# Tuning a nanobody against a Halovivax DUF7344 protein

The target, a DUF7344 domain-containing protein from Halovivax: MPETVVDGDGSTVWRLLGEPRRHHVLRHLDDTGETTTADLSRAITEYCDGDDEQVRLALRHVDVPKLADADVLEYDPERDRIEPTPRVETLCAVLDAVDERLE

The starting nanobody, numbered sequentially like the target: QVQLVESGGRLVQTGGSLRLSCAASGDISGISDMGWFRQAPGKEREFVAAISVKDGYTYYADSVAGRFTISRDNAKNTVALQMNSLKPEDTAIYYCAAVGGHGALLDADYWGQGTQVTVSS

Structure prediction before any mutation:
């Protein structure tokens, strides 16, 4: 029996989902799939503090590397290409479960 | 090739202030962003702050927001980190990093050798 993803990655999931900006990143990736940091920034800036350029800095230097390290997305800096993995759907399901309990 | 040299790290008391500097040299025309990371013993390297070279926009880790300020000096080849209200948990080796294009600073090809900051209680 495999260790549950939750047990093995519980600390990692908490760190990933502890930043509200990353919730919007996950939702966008789940909705649209492949994107760029520029497109992602424009899509989520209205939900974030700061302007588009500050959000782009956060995405490029904090969120994308953290999500890539956790195998949630793959990042190709040569093309500025972000590709989601199946873990995006898993994390969005966690967010959905939390939202349901808070309603 | 880009060379990054940090300076300014030293021992300081809790509540004190310190200013770090990072000088970039070499083929620097392609640098798009610069920033600071830190690494405490036994921990992974952690993002501190970034600045856009072109536009001067900044972003900070939550743990340092409001206490640290990243800036570029007049030469535009030097980035500074002003650290105020220092805490013992700020103790780390501080690294400067630079990237071009769409690169992420965490995966930068160019890092400084680091400068030690020690905050005593």
């Amino acid at each position: 029996m495999p260790e549950t993803v939750v047990d093995g990655d519980g600390s990692t999931v908490w760190r990933l989902l502890g930043e509200p900006r990353r919730h919007h990143v996950l939702r966008h990736l789940d909705d649209t799939g492949e994107t760029t940091t520029a497109d992602l920034s424009r899509a989520i800036t209205e939900y974030c503090d700061g302007d588009d350029e500050q959000v782009r800095l956060a995405l490029r230097h904090v969120d994308v590397p953290k999500l890539a390290d956790a195998d949630v997305l793959e990042y190709d800096p040569e093309r500025d290409r972000i590709e989601p993995t199946p873990r995006v759907e898993t994390l969005c399901a966690v967010l959905d479960a939390v939202d349901e309990r808070l309603e | 090739q880009v060379q990054l040299v940090e300076s300014g790290g030293r021992l300081v008391q809790t509540g004190g202030s310190l200013r770090l500097s990072c000088a970039a040299s070499g083929d620097i025309s392609g640098i798009s962003d610069m920033g600071w990371f830190r690494q405490a013993p036994g921990k992974e390297r952690e993002f501190v702050a970034a600045i856009s070279v072109k536009d001067g926009y900044t972003y900070y880790a939550d743990s340092v927001a409001g206490r640290f300020t990243i800036s570029r000096d007049n030469a535009k080849n030097t980035v500074a980190l002003q650290m105020n209200s220092l805490k013992p948990e700020d103790t780390a080796i501080y690294y400067c990093a630079a990237v071009g294009g769409h690169g992420a600073l965490l995966d930068a090809d160019y890092w400084g050798q680091g400068t030690q900051v020690t905050v005593s209680s």

Every structure and binding outcome here is a prediction from a modeled interface, not a measurement.

## CDR2 and the contacts around target H61

Problem: Binder Y57 hydrogen-bonds to the target's D51 and rests against D51 and E53, while V99 grazes target H61. What does Y57I/V99N do?

Solution: Predicted binding is sharply reduced, and the model cannot place the variant reliably. Losing tyrosine's ring and hydroxyl may matter, though V99N could contribute.

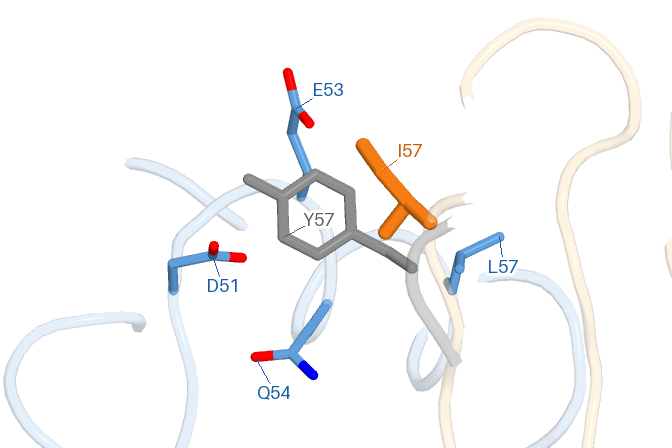
Y57I near target D51, E53, Q54 and L57, with the old side chain gray, the new one orange and target residues blue. Here and below, any dashes link polar atoms that lie close in one sampled model; the discussion ignores those that don't recur across predictions.

Problem: Binder S52 brushes the target's L57, L105 lies against H61 with a backbone hydrogen bond, and L106 meets P65. How does S52N/L105I/L106M fare?

Solution: It underperforms badly in silico, with no trustworthy pose. Isoleucine branches close to the backbone and may fit poorly against target H61.

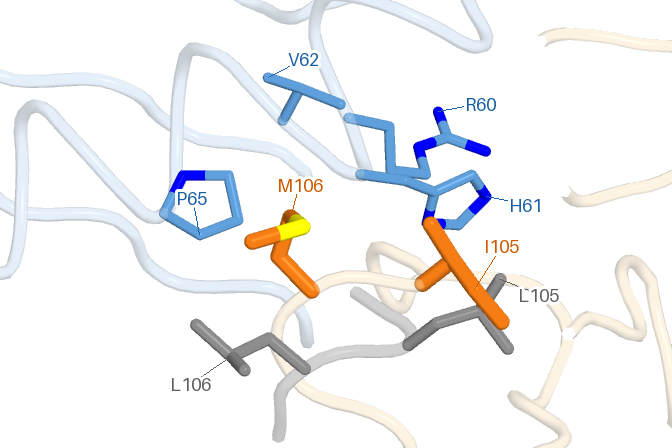
L105I/L106M, overlaid on the parent's pose, near target R60, H61, V62 and P65.

Problem: What about S52G/L105I, altering the same binder contacts with target L57 and H61 while keeping L106?

Solution: Again, predicted binding falls steeply and the pose is uncertain. L105I is the shared suspect, although both variants also lose S52.

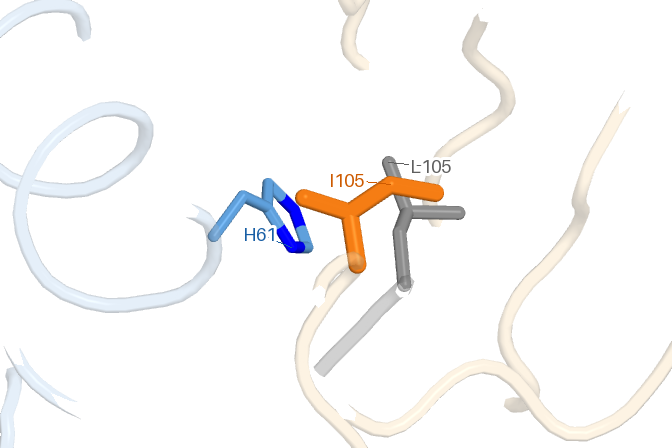
L105I, overlaid on the parent's pose, beside target H61.

## CDR3 and the target's R60, P65 and P77

Problem: Binder H102 hydrogen-bonds to the target's R60 and, through backbone, Y75, and presses against R60, P77 and D80. T58 skims Q54 and L57, and A104 skims R60, H61 and P65. What follows from T58K/H102F/A104G?

Solution: Predicted binding is greatly reduced, with no dependable pose. Phenylalanine lacks histidine's polar nitrogens, one possible cause among these changes.

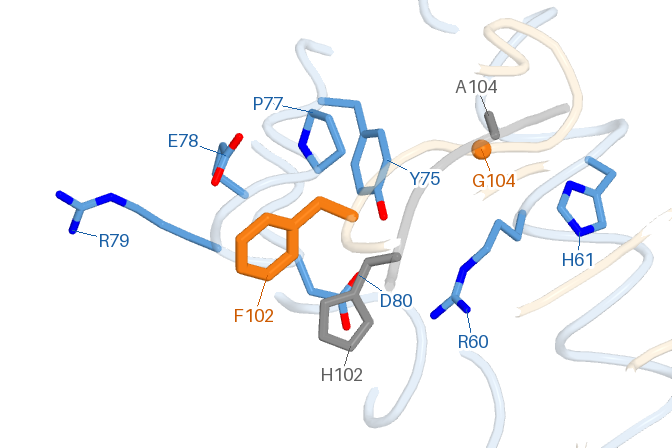
H102F/A104G, overlaid on the parent's pose, near target R60, H61, Y75, P77 and D80.

Problem: I28T/H102N/G103Y replaces that same histidine, along with binder I28, which has no lasting contact, and G103, which grazes target R60, H61 and P77. How does it compare?

Solution: It outperforms the start in silico and becomes the parent sequence. N102 keeps histidine's neighbors and adds a hydrogen bond to the target's P77 backbone, while Y103 lies against P77 and E78 and hydrogen-bonds to E78. Binder S52 and T58 gain bonds to target E53 and Q54, though L106 loosens from P65. The new CDR3 contacts probably help, as T28 stays out of contact.

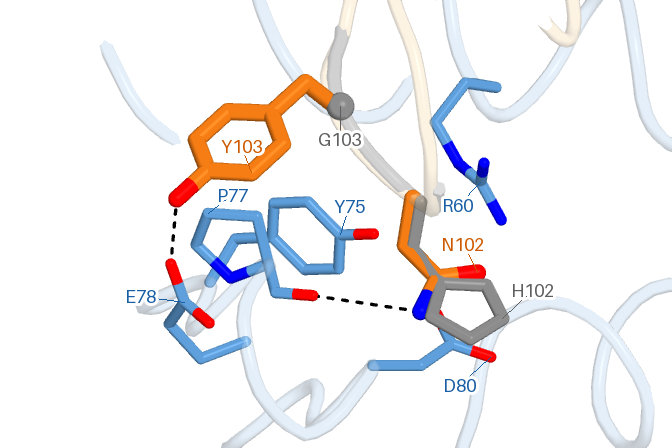
H102N/G103Y among target R60, Y75, P77, E78 and D80.

Problem: Binder A104 only brushes target R60, H61 and P65, and D107 has no stable partner. What does A104P/D107N do?

Solution: Predicted binding is essentially unchanged, so the parent sequence stays. P104 nestles against the target's P65 and Y75, but binder S52 and Y57 lose their bonds to E53 and D51, perhaps canceling the gain. Binder D33 switches its salt bridge from target R56 to R60.

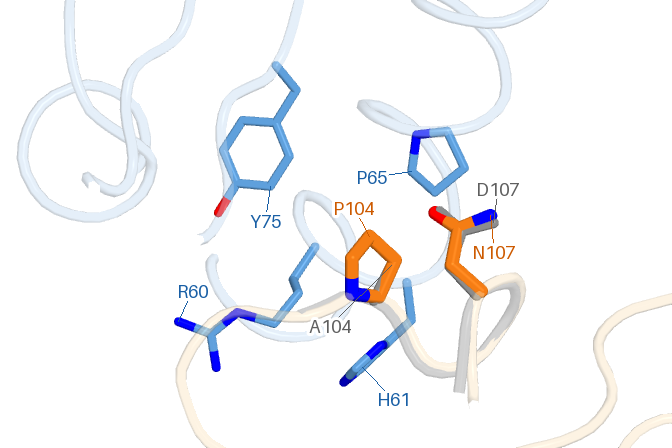
A104P/D107N near target R60, H61, P65 and Y75.

Problem: And K54S/A104P, pairing the same alanine replacement with one at binder K54, which makes no regular contact?

Solution: The variant roughly ties in silico and is set aside. P104 again meets target P65 and Y75, D33 switches partners and S52 loses its bond. Proline appears to be tolerated here.

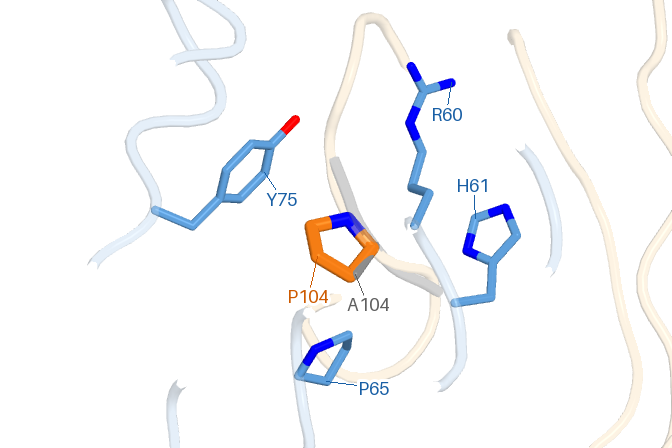
A104P near target R60, H61, P65 and Y75.

Problem: Binder A50 and V99 lightly touch the target's H61, A50 also grazes L57, and Y103 engages P77 and E78. How does A50Y/V99S/Y103N fare?

Solution: Predicted binding drops heavily, and no reliable pose emerges. A tyrosine at 50 may crowd the interface, but the changes cannot be separated.

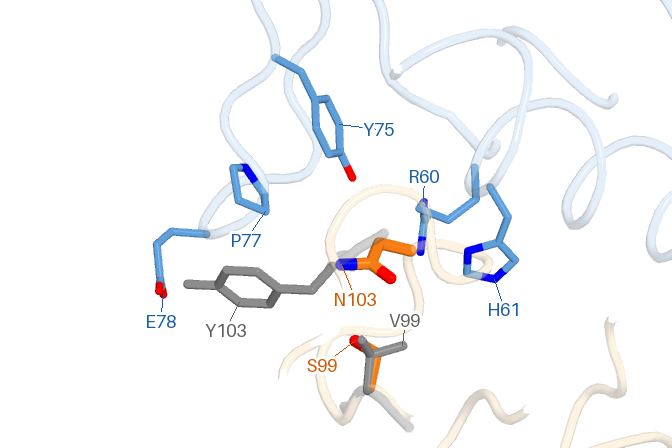
V99S/Y103N, overlaid on the parent's pose, near target R60, H61, P77 and E78.

Problem: Binder G100 has no persistent contact, and L106 now just grazes target P65. What comes of G100E/L106P?

Solution: Predicted binding is improved, making this the parent sequence. P106 sits against the target's H61 and P65, while E100 finds no steady partner. Binder F47 loses its packing on H61, and S52 and Y57 lose their hydrogen bonds. Proline may fit snugly and stiffen the loop, though it is not tested alone.

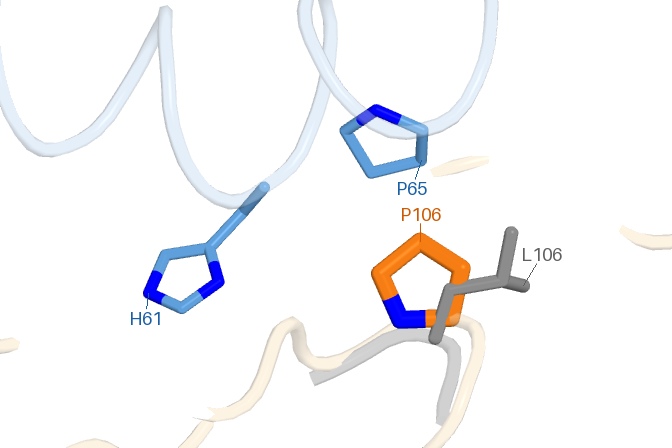
L106P beside target H61 and P65.

## The CDR2 tyrosines and the CDR3 loop

Problem: Binder Y57 rests on target D51 and E53, and Y103 rests on P77 and hydrogen-bonds to E78. What is the effect of Y57H/Y103F?

Solution: The variant falls far behind in silico and cannot be placed with confidence. Both positions keep a ring but lose a hydroxyl, so aromatic character alone seems insufficient at one or both.

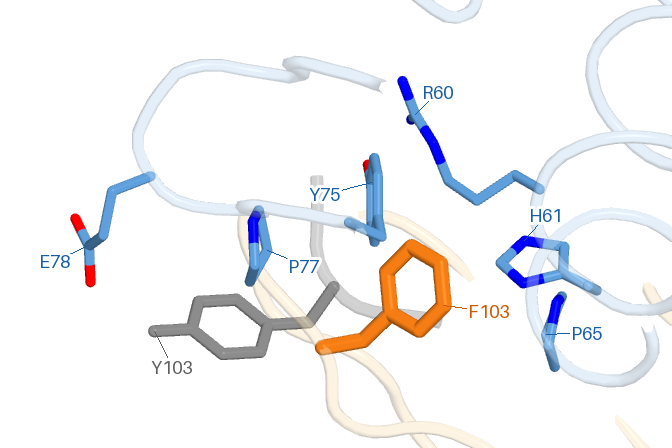
Y103F, overlaid on the parent's pose, near target R60, Y75, P77 and E78.

Problem: Binder N102 hydrogen-bonds to target R60, Y75 and P77, and L105 holds H61. What happens with N102V/L105T?

Solution: Predicted binding is much reduced, without a credible pose. Valine has no side-chain hydrogen bonds to offer, and threonine branches early like isoleucine. Either could be responsible.

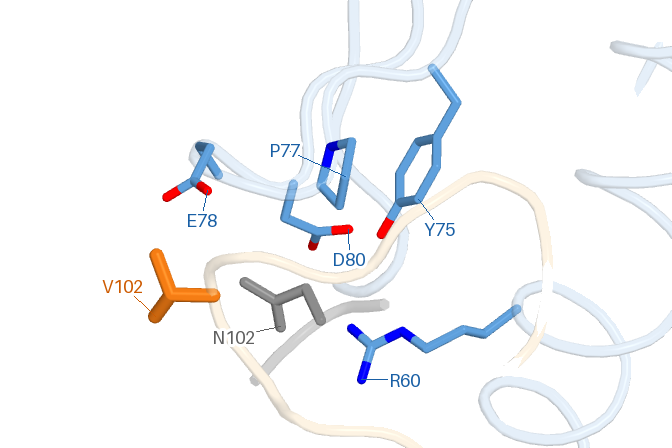
N102V, overlaid on the parent's pose, near target R60, Y75, P77 and D80.

Problem: Binder Y59 hydrogen-bonds to the target's R21 and covers L57, A58 and V62. G101 brushes R60, and P106 meets H61 and P65. How does Y59H/G101N/P106Y compare?

Solution: It underperforms by a wide margin in silico. H59 no longer reaches target R21 or V62, Y106 keeps only P65, and N101 merely skims P77 and E78. Binder N102 also loses its bond to R60. These losses probably outweigh scattered gains elsewhere.

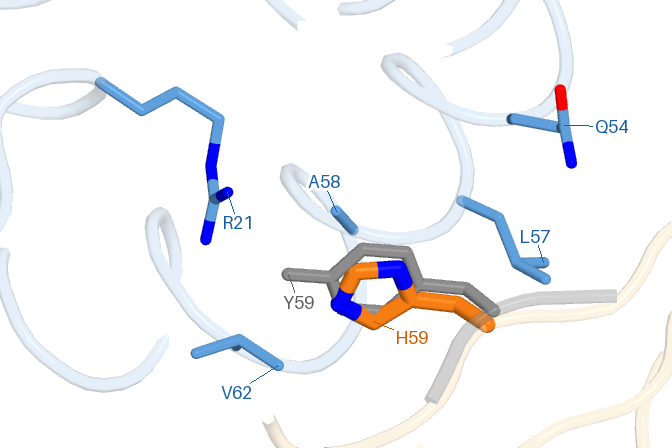
Y59H near target R21, L57, A58 and V62.

Problem: N102H/Y103G/P106L restores starting residues where the binder touches target R60, Y75, P77, E78, D80, H61 and P65. What is the result?

Solution: Predicted binding is reduced. H102 lacks the bond to the target's P77 backbone, G103 gives up E78, and L106 misses H61. This suggests that the earlier gains owe something to these positions as a group.

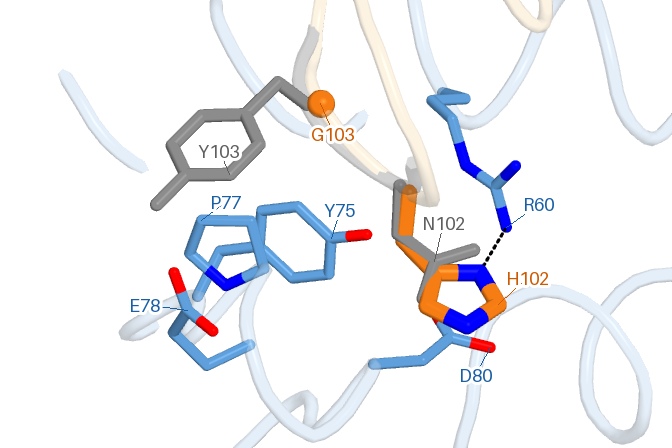
N102H/Y103G among target R60, Y75, P77, E78 and D80.

Problem: Binder Y57 lies on target D51 and E53, T58 makes a backbone hydrogen bond to Q54, and V99 grazes H61. What does Y57L/T58V/V99F do?

Solution: A large drop in predicted binding comes with a shifted pose. The binder's L57 and V58 keep their predecessors' contacts, and F99 presses against target R60 and H61, but N102 loses its bonds to R60 and Y75. The bulky phenylalanine may displace CDR3.

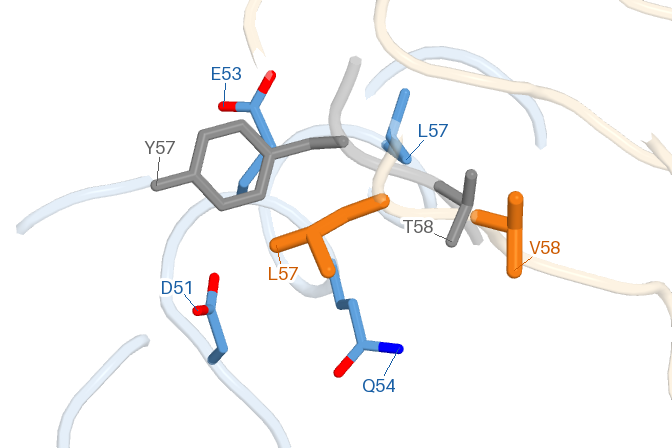
Y57L/T58V near target D51, E53, Q54 and L57.

Problem: Binder D55 sits near the like-charged target E53, T58 bonds to Q54, and L105 holds H61. How does D55T/T58F/L105V fare?

Solution: In silico, it underperforms severely. The charge repulsion disappears, but F58 loses the bond to target Q54, V105 leaves H61, and N102 loses its bonds to R60 and P77. The shorter valine may fail to anchor the loop.

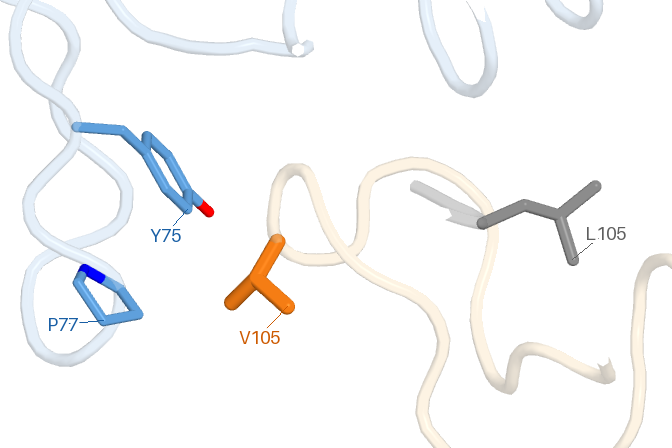
L105V, with the old binder overlaid on the new pose, near target Y75 and P77.

## The CDR3 tip and the target's R60 to D80

Problem: Binder E100 has no steady partner, N102 sits among target R60, Y75, P77 and D80, and Y103 engages P77 and E78. What follows from E100Y/N102D/Y103R?

Solution: Predicted binding is strongly reduced. D102 moves to a backbone bond with target T37, R103 contacts R60 and P77, and Y100 skims R60. Binder L105 releases H61, suggesting that the loop has slipped from its seat.

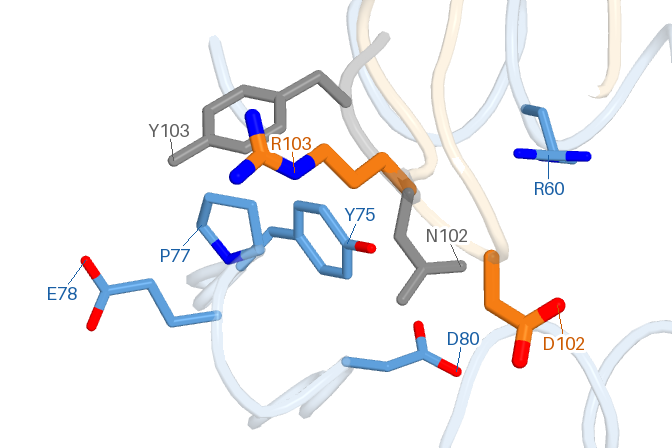
N102D/Y103R near target R60, Y75, P77, E78 and D80.

Problem: What does N102D/Y103R do to those same contacts when binder E100 is retained?

Solution: This variant also trails far behind in silico. D102 forms a salt bridge with target R60 but approaches the negative D80 and loses Y75 and P77, while R103 only brushes R60 and H61. Repulsion from D80 may cost more than the bridge supplies.

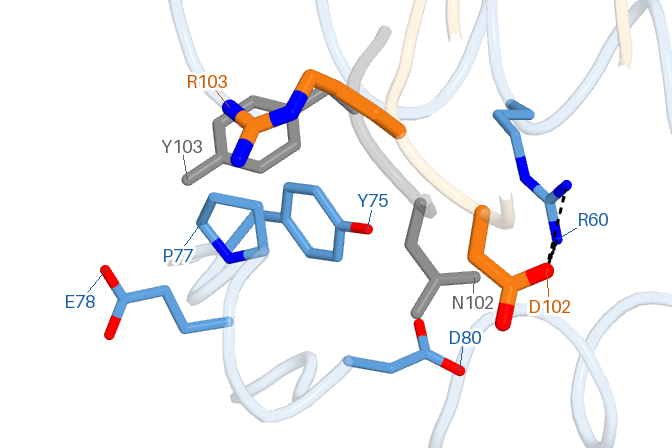
N102D/Y103R among target R60, Y75, P77, E78 and D80.

Problem: Binder Y59 spans target R21, L57, A58 and V62, N102 bonds to R60, Y75 and P77, and P106 touches H61 and P65. How does Y59S/N102H/P106T compare?

Solution: Predicted binding suffers a large loss. S59 misses target R21 and V62, H102 lacks the P77 bond, and T106 misses H61. As with Y59H, a shorter side chain seems unable to cover tyrosine's patch.

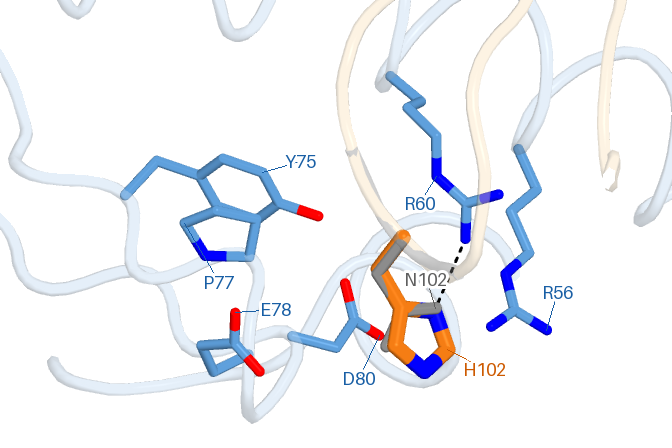
N102H near target R56, R60, Y75, P77 and D80.

Problem: Binder Y103 engages target P77 and E78, A104 now rests on R60, and D107 has no stable contact. What comes of Y103R/A104P/D107N?

Solution: The variant outperforms the parent sequence in silico and replaces it. P104 settles against the target's P65 and Y75, while R103 only grazes R60, H61 and P77, and N107 grazes P65. The contacts do not fully explain the gain, since A104P/D107N was neutral in an earlier parent. Arginine is evidently acceptable here, which points to N102D as the likelier problem in N102D/Y103R.

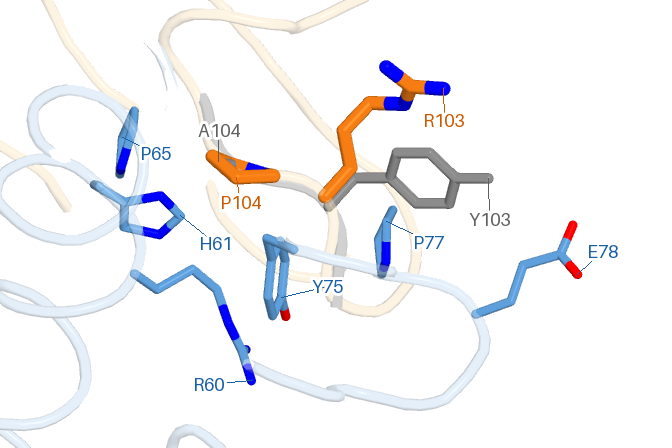
Y103R/A104P near target R60, H61, P65, Y75 and P77.

## What this target wants

The best design carries I28T/G100E/H102N/G103R/A104P/L106P/D107N. It far outperforms the start in silico, with a confidently modeled interface.

Its sequence: QVQLVESGGRLVQTGGSLRLSCAASGDTSGISDMGWFRQAPGKEREFVAAISVKDGYTYYADSVAGRFTISRDNAKNTVALQMNSLKPEDTAIYYCAAVEGNRPLPNADYWGQGTQVTVSS

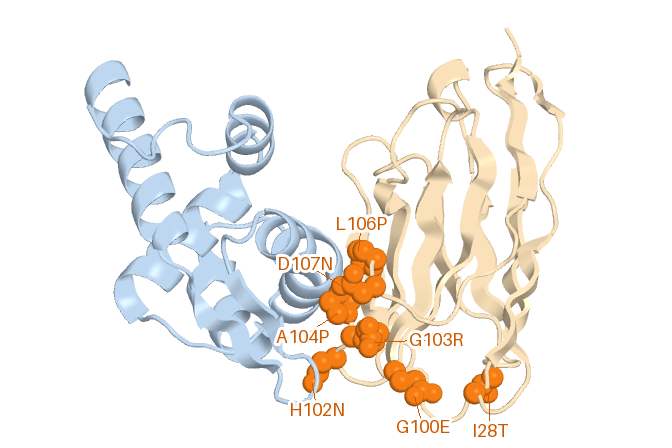
The final complex, with the target pale blue, the binder pale orange and side chains that differ from the start as orange spheres.

The predictions favor a binder that surrounds the target's H61, using D33 for a hydrogen bond, leucine at 105 and proline at 106. Prolines at 104 and 106 supply compact, rigid surfaces against target P65. At 102, they favor a neutral, polar asparagine that can bond to target R60, Y75 and P77 without repelling D80. Position 103 is less constrained, as both tyrosine and arginine appear in improved variants.

In CDR2, the predictions favor keeping both tyrosines: Y57 against target D51 and E53, and Y59 reaching R21 across L57, A58 and V62. Binder F47 adds packing on V62.

They disfavor early-branching side chains at 105, acidic or nonpolar ones at 102, smaller ones at 57 and 59, and probably extra bulk at 50 and 99. Every variant combines changes, so these preferences remain inferences.